Researcher: The target is an O-methyltransferase from Actinomycetes, possibly just one domain of it: MVEIGTGTGVSGIHLMRGMRHDGVLTTVDTEPDRQQLAREAYREAGFAANRSRFIPGAALDVLPRLTDGAYDLVFCDGDRLEYLDYLDESLRLLRPGGVVCFEGAFAQGRALDAAHQDPESLTLRELLRAVRDSTRLSPVLLPTDDGLLCAVRRP

The starting binder is a nanobody, numbered sequentially along its chain, as the target is: EVQLVESGGGLVEAGGSLRLSCVASGLFSRIEAMAWFRQVPGQEREFVSHIILDIDYIYYADSVKGRFTISRDNAKNAMYLQMNELKPDDTAVYYCAADLKNDNGGVYEGDYDFWGQGTQVTVSS

The two are predicted to dock like this:
């Protein structure tokens, strides 16, 4: 699995609880201090160190280095202005049947409302269109305040 | 077991350049990442840079970004640190470190399992 935006480790713990015991979470964040907190949280939650891989750096510098078709899940919680680029990389990284997820993809409804013209709302609205219109993805919406947009990579 | 040997340290004037080398031997097929750290006496080791070998990804500390360049030679199991525009504040003992695939490397001293003996870099003002 790949996580963009390690944070303090909350989402990573949930992802690892859903992983097979032989799976590895690769998690990327620009802030190594946050990754250290996440590493400690994973240890306290009982996960062996070899269940996770922490990569410090900008997601768009790291993702091109990752192996094509090698991943079951890409979870995006990084810079929302970069979500379209994360989508392009996820299509390369995911195996057929793999899933990409975008945290906060609806921005509490702002991404669905054309009256909002800020860069984040524009990017998220275009993300929704790109996923809906893609012949390579099957979208799934999860009802939350900010929304979790997931899509399955088709064969 | 992994053994790491640093070389290339020395005395240089401010604004000058040095190239450090680190050669790994032993179970190097198990190495996931190699890093440079540096230490001024009485202080904790400070992260300088690392390379994640399987994906060829490089990360630098902000204090050296743009001045230092990490590279490697897979045939020699070697990592290099080209240090340009050196400042007196770069004076330290420079250590090579390695992280195994069953351990998780990052930017902290505790993330690395194996260490070289260090090479002294001195930048005169």
């Amino acid at each position: 699995m790949v996580e963009i935006g390690t944070g303090t480790g909350v989402s990573g713990i949930h992802l690892m609880r859903g992983m097979r015991h032989d799976g590895v979470l690769t998690t990327v964040d620009t802030e190594p201090d946050r990754q250290q907190l996440a590493r400690e949280a994973y240890r306290e939650a009982g996960f062996a160190a070899n269940r996770s891989r922490f990569i410090p750096g900008a997601a768009l510098d790291v993702l091109p280095r990752l192996t094509d078709g090698a991943y079951d899940l890409v979870f995006c919680d990084g810079d929302r202005l970069e979500y379209l680029d994360y989508l392009d990389e996820s299509l390369r990284l995911l195996r057929p049947g793999g899933v990409v997820c975008f945290e906060g993809a609806f921005a509490q409804g702002r991404a669905l409302d054309a009256a909002h013209q800020d860069p984040e709302s524009l990017t998220l609205r275009e993300l929704l269109r790109a996923v809906r219109d893609s012949t390579r993805l099957s979208p799934v919406l999860l009802p939350t305040d900010d929304g979790l947009l997931c899509a399955v990579r088709r064969p | 077991e992994v053994q790491l040997v640093e070389s290339g340290g020395g005395l240089v004037e401010a604004g000058g350049s040095l190239r450090l080398s680190c050669v790994a031997s032993g179970l190097f097929s198990r190495i996931e990442a190699m890093a440079w750290f540096r230490q001024v006496p009485g202080q904790e080791r400070e992260f300088v840079s690392h390379i994640i070998l399987d994906i060829d990804y490089i990360y630098y500390a902000d204090s050296v970004k743009g001045r230092f360049t990490i590279s490697r030679d897979n045939a020699k199991n070697a990592m290099y640190l080209q240090m340009n525009e050196l400042k007196p504040d770069d004076t330290a003992v420079y250590y090579c470190a390695a992280d195994l695939k069953n351990d998780n490397g990052g930017v902290y001293e505790g993330d690395y399992d194996f260490w070289g003996q260090g090479t002294q870099v001195t930048v005169s003002s």

Where does it sit?

Modeller: On a target strand running from Ser52 to Pro56, and on nearby helices bearing Pro32, Gln36, Arg39 and Arg65. The nanobody's CDR2 covers the end of the strand and the Arg65 helix, CDR3 lies toward Pro32 and Arg39, and CDR1 reaches Arg53. All the structures and binding outcomes here are computed predictions, with nothing measured in an assay.

Researcher: The first round puts isoleucine in place of both Tyr59 and Val107 of the binder. Both touch target Pro32 and Pro56, and the tyrosine also meets Gly57. Would predicted binding stay the same?

Modeller: No, it would decrease, and the complex has no reliable pose. Aromatic rings stack well on proline, so losing the tyrosine may matter, but the two mutations can't be separated.

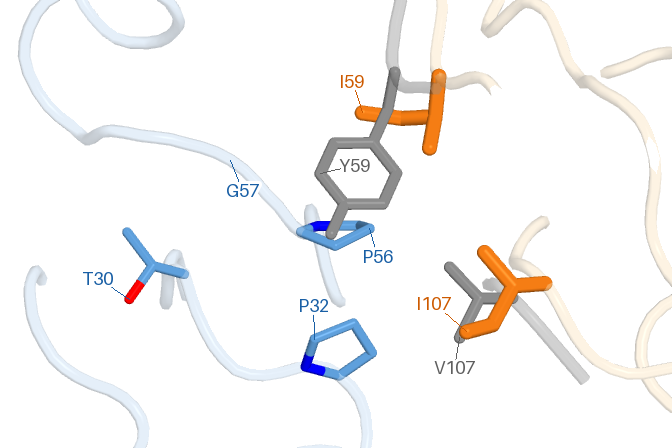
Isoleucines replace binder Tyr59 and Val107 near target Pro32 and Pro56, with old side chains gray, new ones orange and target residues blue. Dashes in these pictures mark polar contacts in a single prediction; some don't hold up in repeat predictions, and the text doesn't count them.

Researcher: Binder Tyr108 rests on target Pro32 and Gln36 and hydrogen-bonds to Asp33. Does arginine in its place give better predicted affinity?

Modeller: No, poorer. The binder's placement becomes uncertain. In this sequence, arginine apparently doesn't make up for what the ring provides.

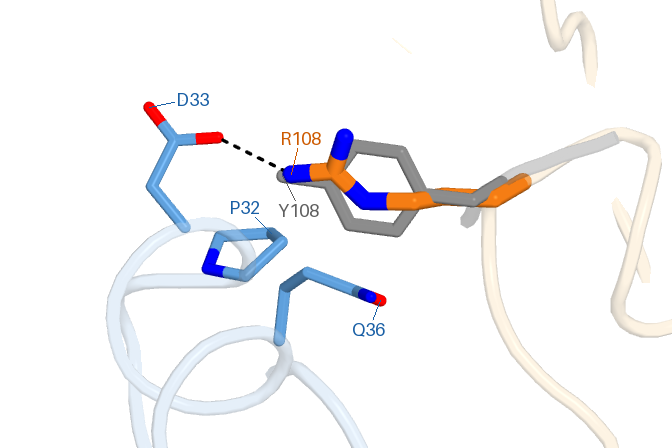
Arginine replaces binder Tyr108 beside target Pro32, Asp33 and Gln36.

Researcher: What would you expect from tyrosine in place of binder Glu32, which forms a salt bridge with target Arg53?

Modeller: Probably weaker binding. No convincing pose emerges, perhaps because the design as it stands relies on that charge pair.

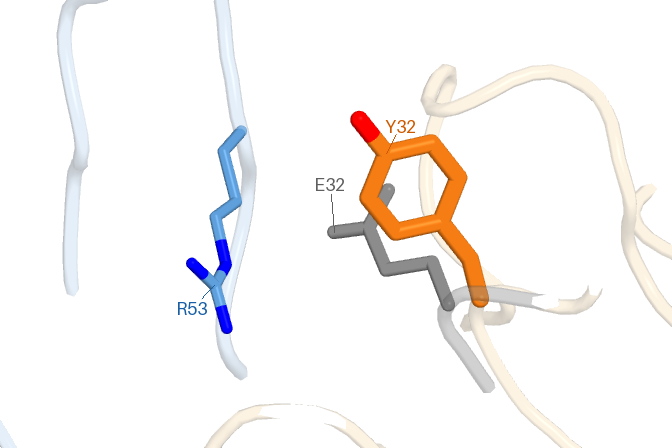
Tyrosine replaces binder Glu32 next to target Arg53.

Researcher: How does modelled binding shift if that same tyrosine comes with valine in place of binder Asn104, which lies against target Arg39 and Phe54?

Modeller: Downward, again with no dependable pose. The tyrosine alone is already unfavorable here, so all we learn of valine is that it doesn't rescue it.

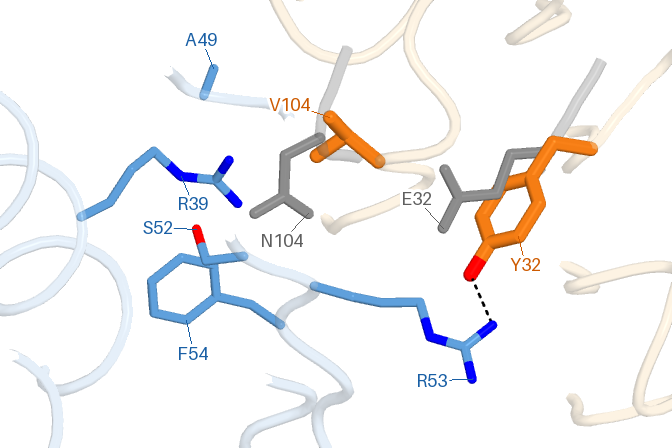
Valine at binder position 104 and tyrosine at 32 appear with target Arg39, Arg53 and Phe54.

Researcher: Suppose aspartate replaces both binder Asn104, by target Arg39 and Phe54, and binder Val107, by the two prolines. Would predicted binding hold steady?

Modeller: No, it would fall, and the pose is unresolved. An acid near Arg39 looks reasonable, but a charge against proline rings could be costly to strip of water. Either mutation may be responsible.

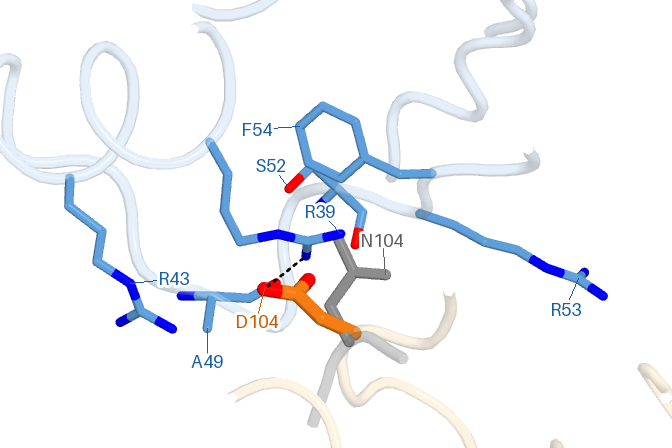
Aspartate replaces binder Asn104 near target Arg39, Arg43 and Phe54.

Researcher: Binder Ile55 packs against target Arg65 and Leu66, while binder Asp56 holds Arg65 by a salt bridge and a backbone hydrogen bond. Do glycine at 55 and phenylalanine at 56 improve computed affinity?

Modeller: No, it is poorer, with no trustworthy pose. The pair removes both a hydrophobic contact and a charge partner, plausibly loosening the hold on that helix.

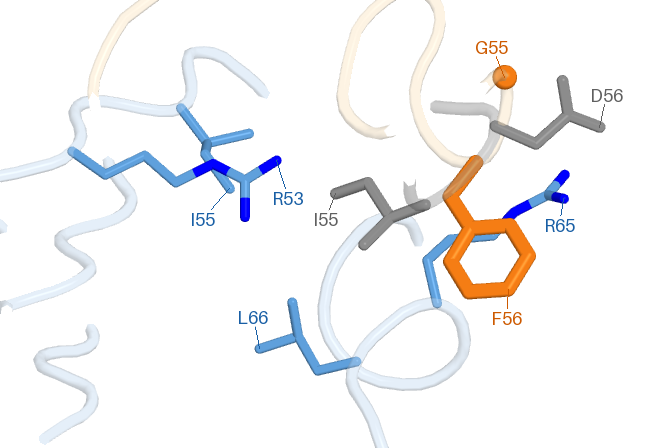
Glycine and phenylalanine at binder positions 55 and 56, overlaid on the earlier pose, appear near target Arg65 and Leu66.

Researcher: What would you expect from just valine in place of binder Ile55, against the same Arg65 and Leu66?

Modeller: Probably weaker binding, and the model can't settle on a pose. Valine is only one carbon shorter, which suggests that isoleucine's full reach matters. The starting design is still the current lead.

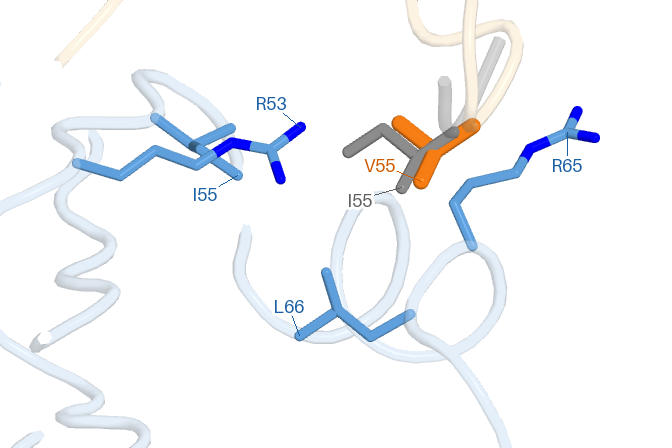
Valine replaces binder Ile55 among target Arg53, Ile55, Arg65 and Leu66.

Researcher: Next come serine in place of binder Gly105, which only grazes target Phe54, and proline in place of binder Glu109, which has no lasting target contact. Which way does predicted binding move, if at all?

Modeller: Upward, and this becomes the current lead. Ser105 packs against target Pro56, while Pro109 makes no stable contact. Binder Asn102 now leans on and hydrogen-bonds to target Arg53, and binder Glu32 loses its salt bridge there. Both mutations restrict backbone freedom and may steady CDR3, though neither can be credited alone.

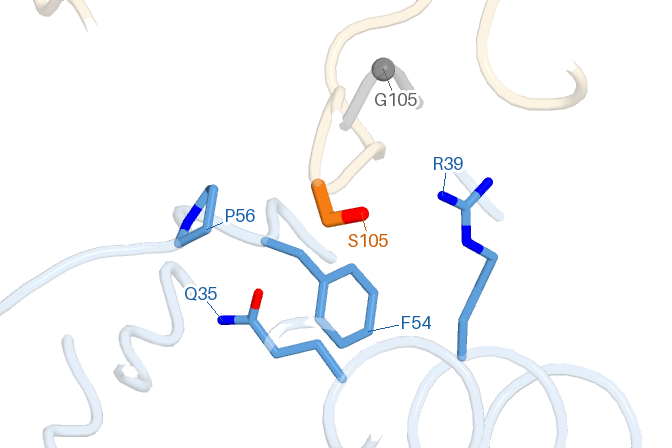
Serine replaces binder Gly105 near target Gln35, Phe54 and Pro56, with the old binder overlaid on the new pose.

Researcher: Binder Tyr57 touches target Ile55, Asp61, Val62 and Arg65, and hydrogen-bonds to the backbone of Pro56. With arginine there, would modelled binding match the current lead's?

Modeller: No, it would drop sharply, leaving no credible pose. Tyrosine seems to suit this partly hydrophobic hollow, with its ring packing and its hydroxyl bonding. Arginine would also bring a positive charge close to Arg65.

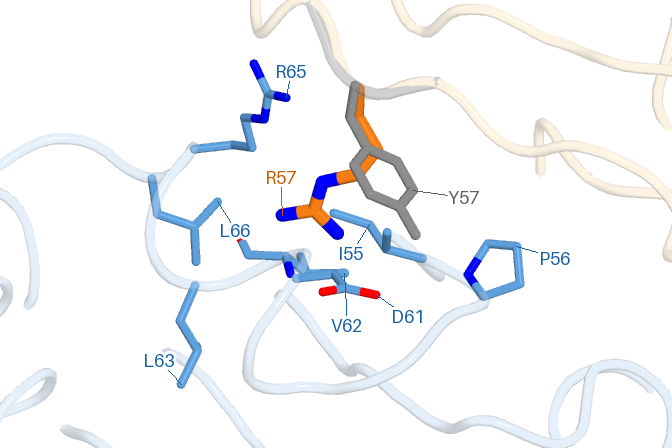
Arginine in place of binder Tyr57 is overlaid on the earlier pose among target Ile55, Pro56, Asp61, Val62 and Arg65.

Researcher: Does lysine in place of binder Ile55, on target Arg65 and Leu66, give better predicted affinity?

Modeller: No, far poorer, and the binder has no well-defined position. Lysine is long but charged, and target arginines flank this spot. Taken with the valine result, that suggests it needs both sufficient size and hydrophobicity.

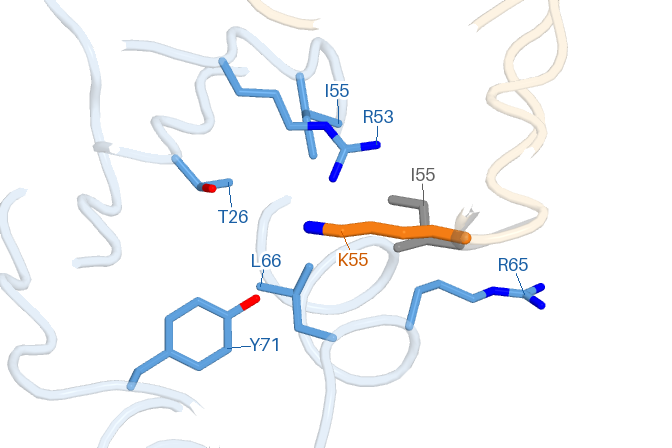
Lysine in place of binder Ile55 is overlaid on the earlier pose near target Arg53, Arg65 and Leu66.

Researcher: What do you expect of alanine in place of binder Asn102, which packs against and hydrogen-bonds to target Arg53?

Modeller: Probably stronger binding, so the current lead takes it on. Ala102 only brushes target Ser52 and Arg53, and the contacts don't explain the gain. Possibly a small side chain lets the loop settle more easily along the strand.

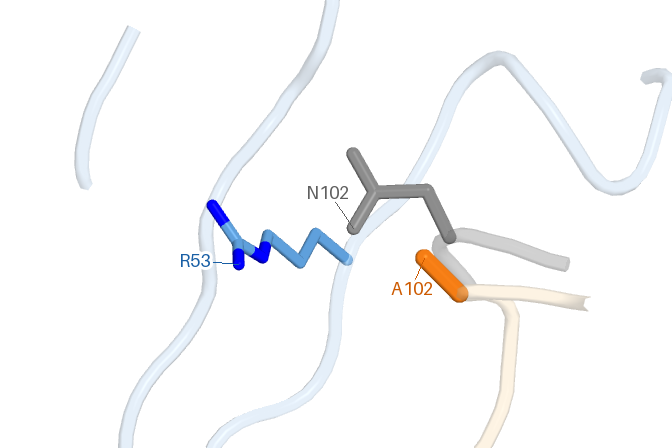
Alanine replaces binder Asn102 beside target Arg53.

Researcher: Now tyrosine in place of binder Glu32 comes together with arginine in place of binder Tyr108. In the current lead, Glu32 has no persistent contact, and Tyr108 touches target Gln36 and hydrogen-bonds to Asp33. How does predicted binding shift?

Modeller: Upward, and both are kept. Tyr32 packs against and hydrogen-bonds to target Arg53, and Arg108 does the same with Gln36. Binder Ala102 also gains a backbone-to-backbone hydrogen bond with target Phe54. Each mutation alone is unfavorable in the starting design, but Glu32 now has no salt bridge to lose. The altered background may explain the reversal, or the pairing may.

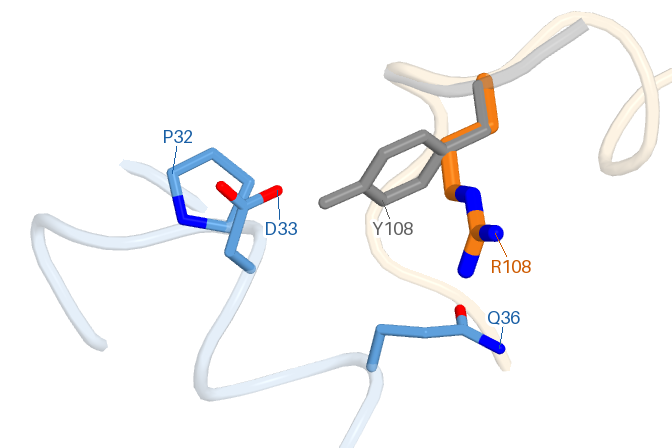
Arginine replaces binder Tyr108 near target Pro32, Asp33 and Gln36.

Researcher: Binder Asp103 makes a salt bridge and a backbone hydrogen bond with target Arg39, and touches Ala49. Would leucine there leave computed binding unchanged?

Modeller: No, it would decrease. Leucine keeps the backbone bond and packs against target Ala49 and Asn50, but can't form the salt bridge. Binder Asn104 and Val107 gain contacts, while binder Ile55, Tyr59 and Ala102 lose some. The negative charge is probably worth more here than extra packing.

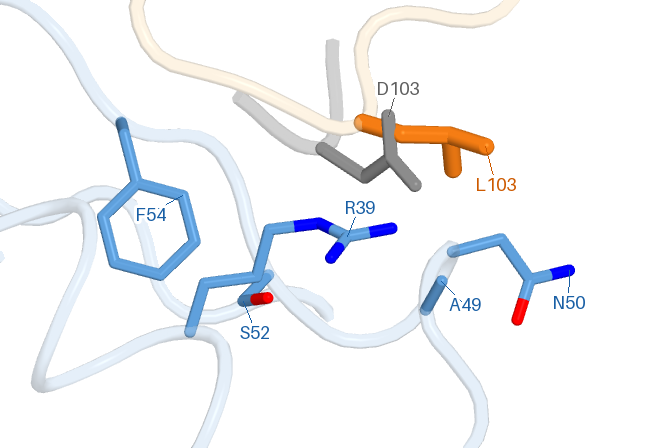
Leucine replaces binder Asp103 near target Arg39, Ala49 and Asn50.

Researcher: Take asparagine in place of binder Tyr32, the partner of target Arg53, with tryptophan in place of binder Tyr59, on target Pro32, Pro56 and Gly57. Is predicted affinity better?

Modeller: No, much poorer. Asn32 hardly reaches Arg53, and Trp59 keeps Pro56 and Gly57 but loses Pro32. Binder Tyr57 picks up target Gly57, while binder Ile55 slips off Arg53. The thinner coverage of Arg53 is a plausible cause, though tryptophan may share the blame.

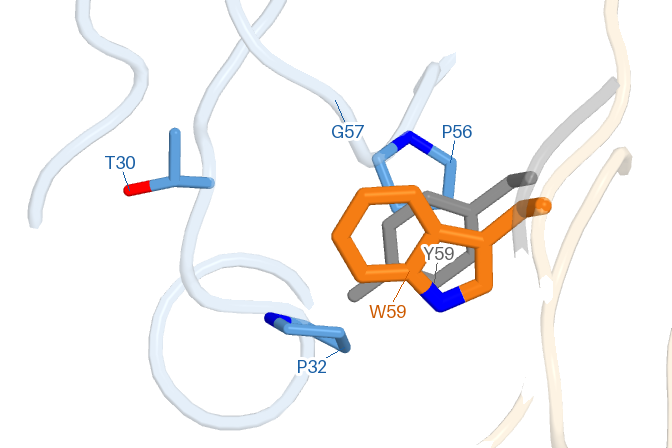
Tryptophan replaces binder Tyr59 beside target Pro32, Pro56 and Gly57.

Researcher: What should serine in place of binder Arg30 do to binding? That arginine has no consistent target contact.

Modeller: Probably nothing. Predicted binding is about the same, and the current lead keeps Arg30. Serine doesn't engage the target either, so the position seems to lie outside the interface.

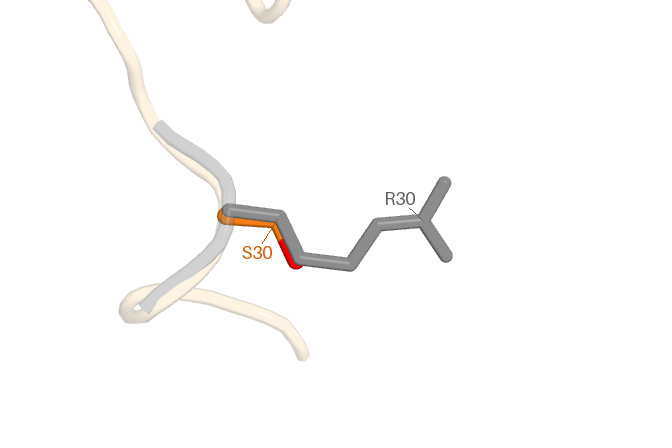
Serine replaces binder Arg30, with no target residue near enough to draw.

Researcher: How does modelled binding respond to phenylalanine in place of binder Tyr59, on target Pro32, Pro56 and Gly57, plus methionine in place of binder Asn104, now only skimming target Arg39 and Phe54?

Modeller: It falls a long way. Phe59 keeps the same packing partners and Met104 lies against Arg39, but binder Ala102 loses its backbone bond to Phe54 and binder Asp103 its salt bridge to Arg39. Methionine may displace its loop neighbours, although the missing tyrosine hydroxyl can't be ruled out.

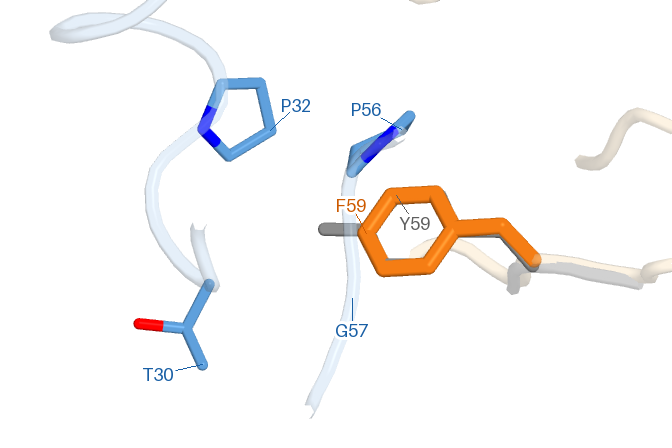
Phenylalanine replaces binder Tyr59 near target Pro32, Pro56 and Gly57.

Researcher: Binder Asp99 makes no regular contact with the target. With serine in its place, would predicted binding remain the same?

Modeller: No, it would increase, and the mutation is kept. Ser99 has no stable target contact either, so the contacts offer no explanation. An effect on the shape of CDR3 is one possibility.

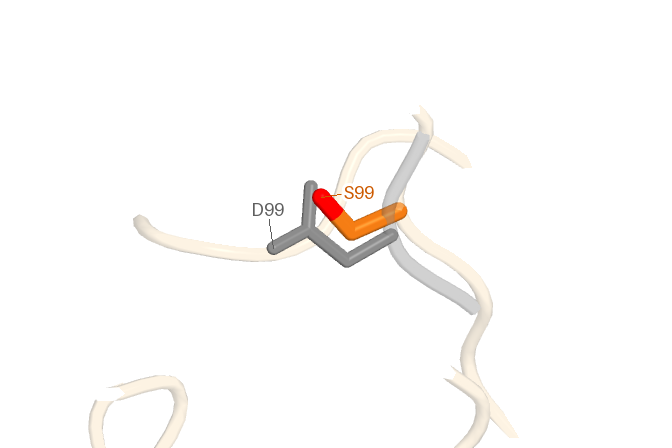
Serine replaces binder Asp99, with no target residue close enough to show.

Researcher: Which design comes out best overall?

Modeller: That last one, with Tyr32, Ser99, Ala102, Ser105, Arg108 and Pro109. It has a confidently modelled interface and is predicted to bind far better than the starting design. Its sequence is: EVQLVESGGGLVEAGGSLRLSCVASGLFSRIYAMAWFRQVPGQEREFVSHIILDIDYIYYADSVKGRFTISRDNAKNAMYLQMNELKPDDTAVYYCAASLKADNSGVRPGDYDFWGQGTQVTVSS

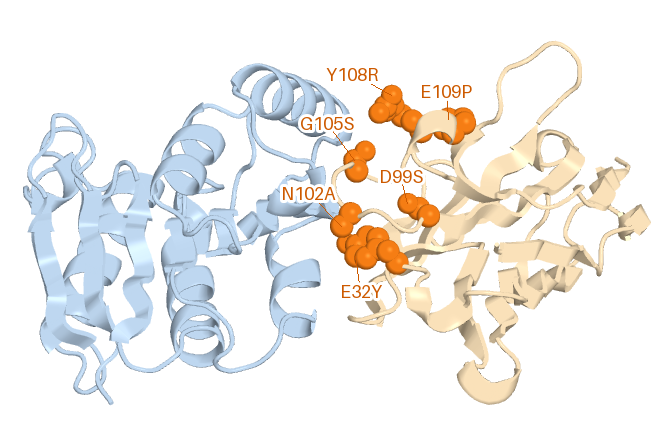
The final complex shows the target in pale blue and the binder in pale orange, with side chains that differ from the start as orange spheres.

Researcher: What does this target want from a binder?

Modeller: The predictions favor a CDR2 left intact, with isoleucine at 55 against target Leu66 and tyrosine at 57 in the hollow by target Val62. Binder Tyr59 covers the two prolines, though its replacements all come paired with other mutations.

They also favor acids facing the target's arginines: binder Asp54 at Arg53, Asp56 at Arg65, and Asp103 at Arg39 and Arg43. CDR3 does best with small residues at 99, 102 and 105 and proline at 109, with the backbone of Ala102 bonded to target Phe54. Binder Tyr32 on Arg53 and Arg108 on Gln36 help as a pair in that remodelled setting.

The changes predicted to be worth avoiding are positive charges at binder positions 55 and 57, a shorter side chain at 55, and trading the acid at 103 for hydrophobic bulk.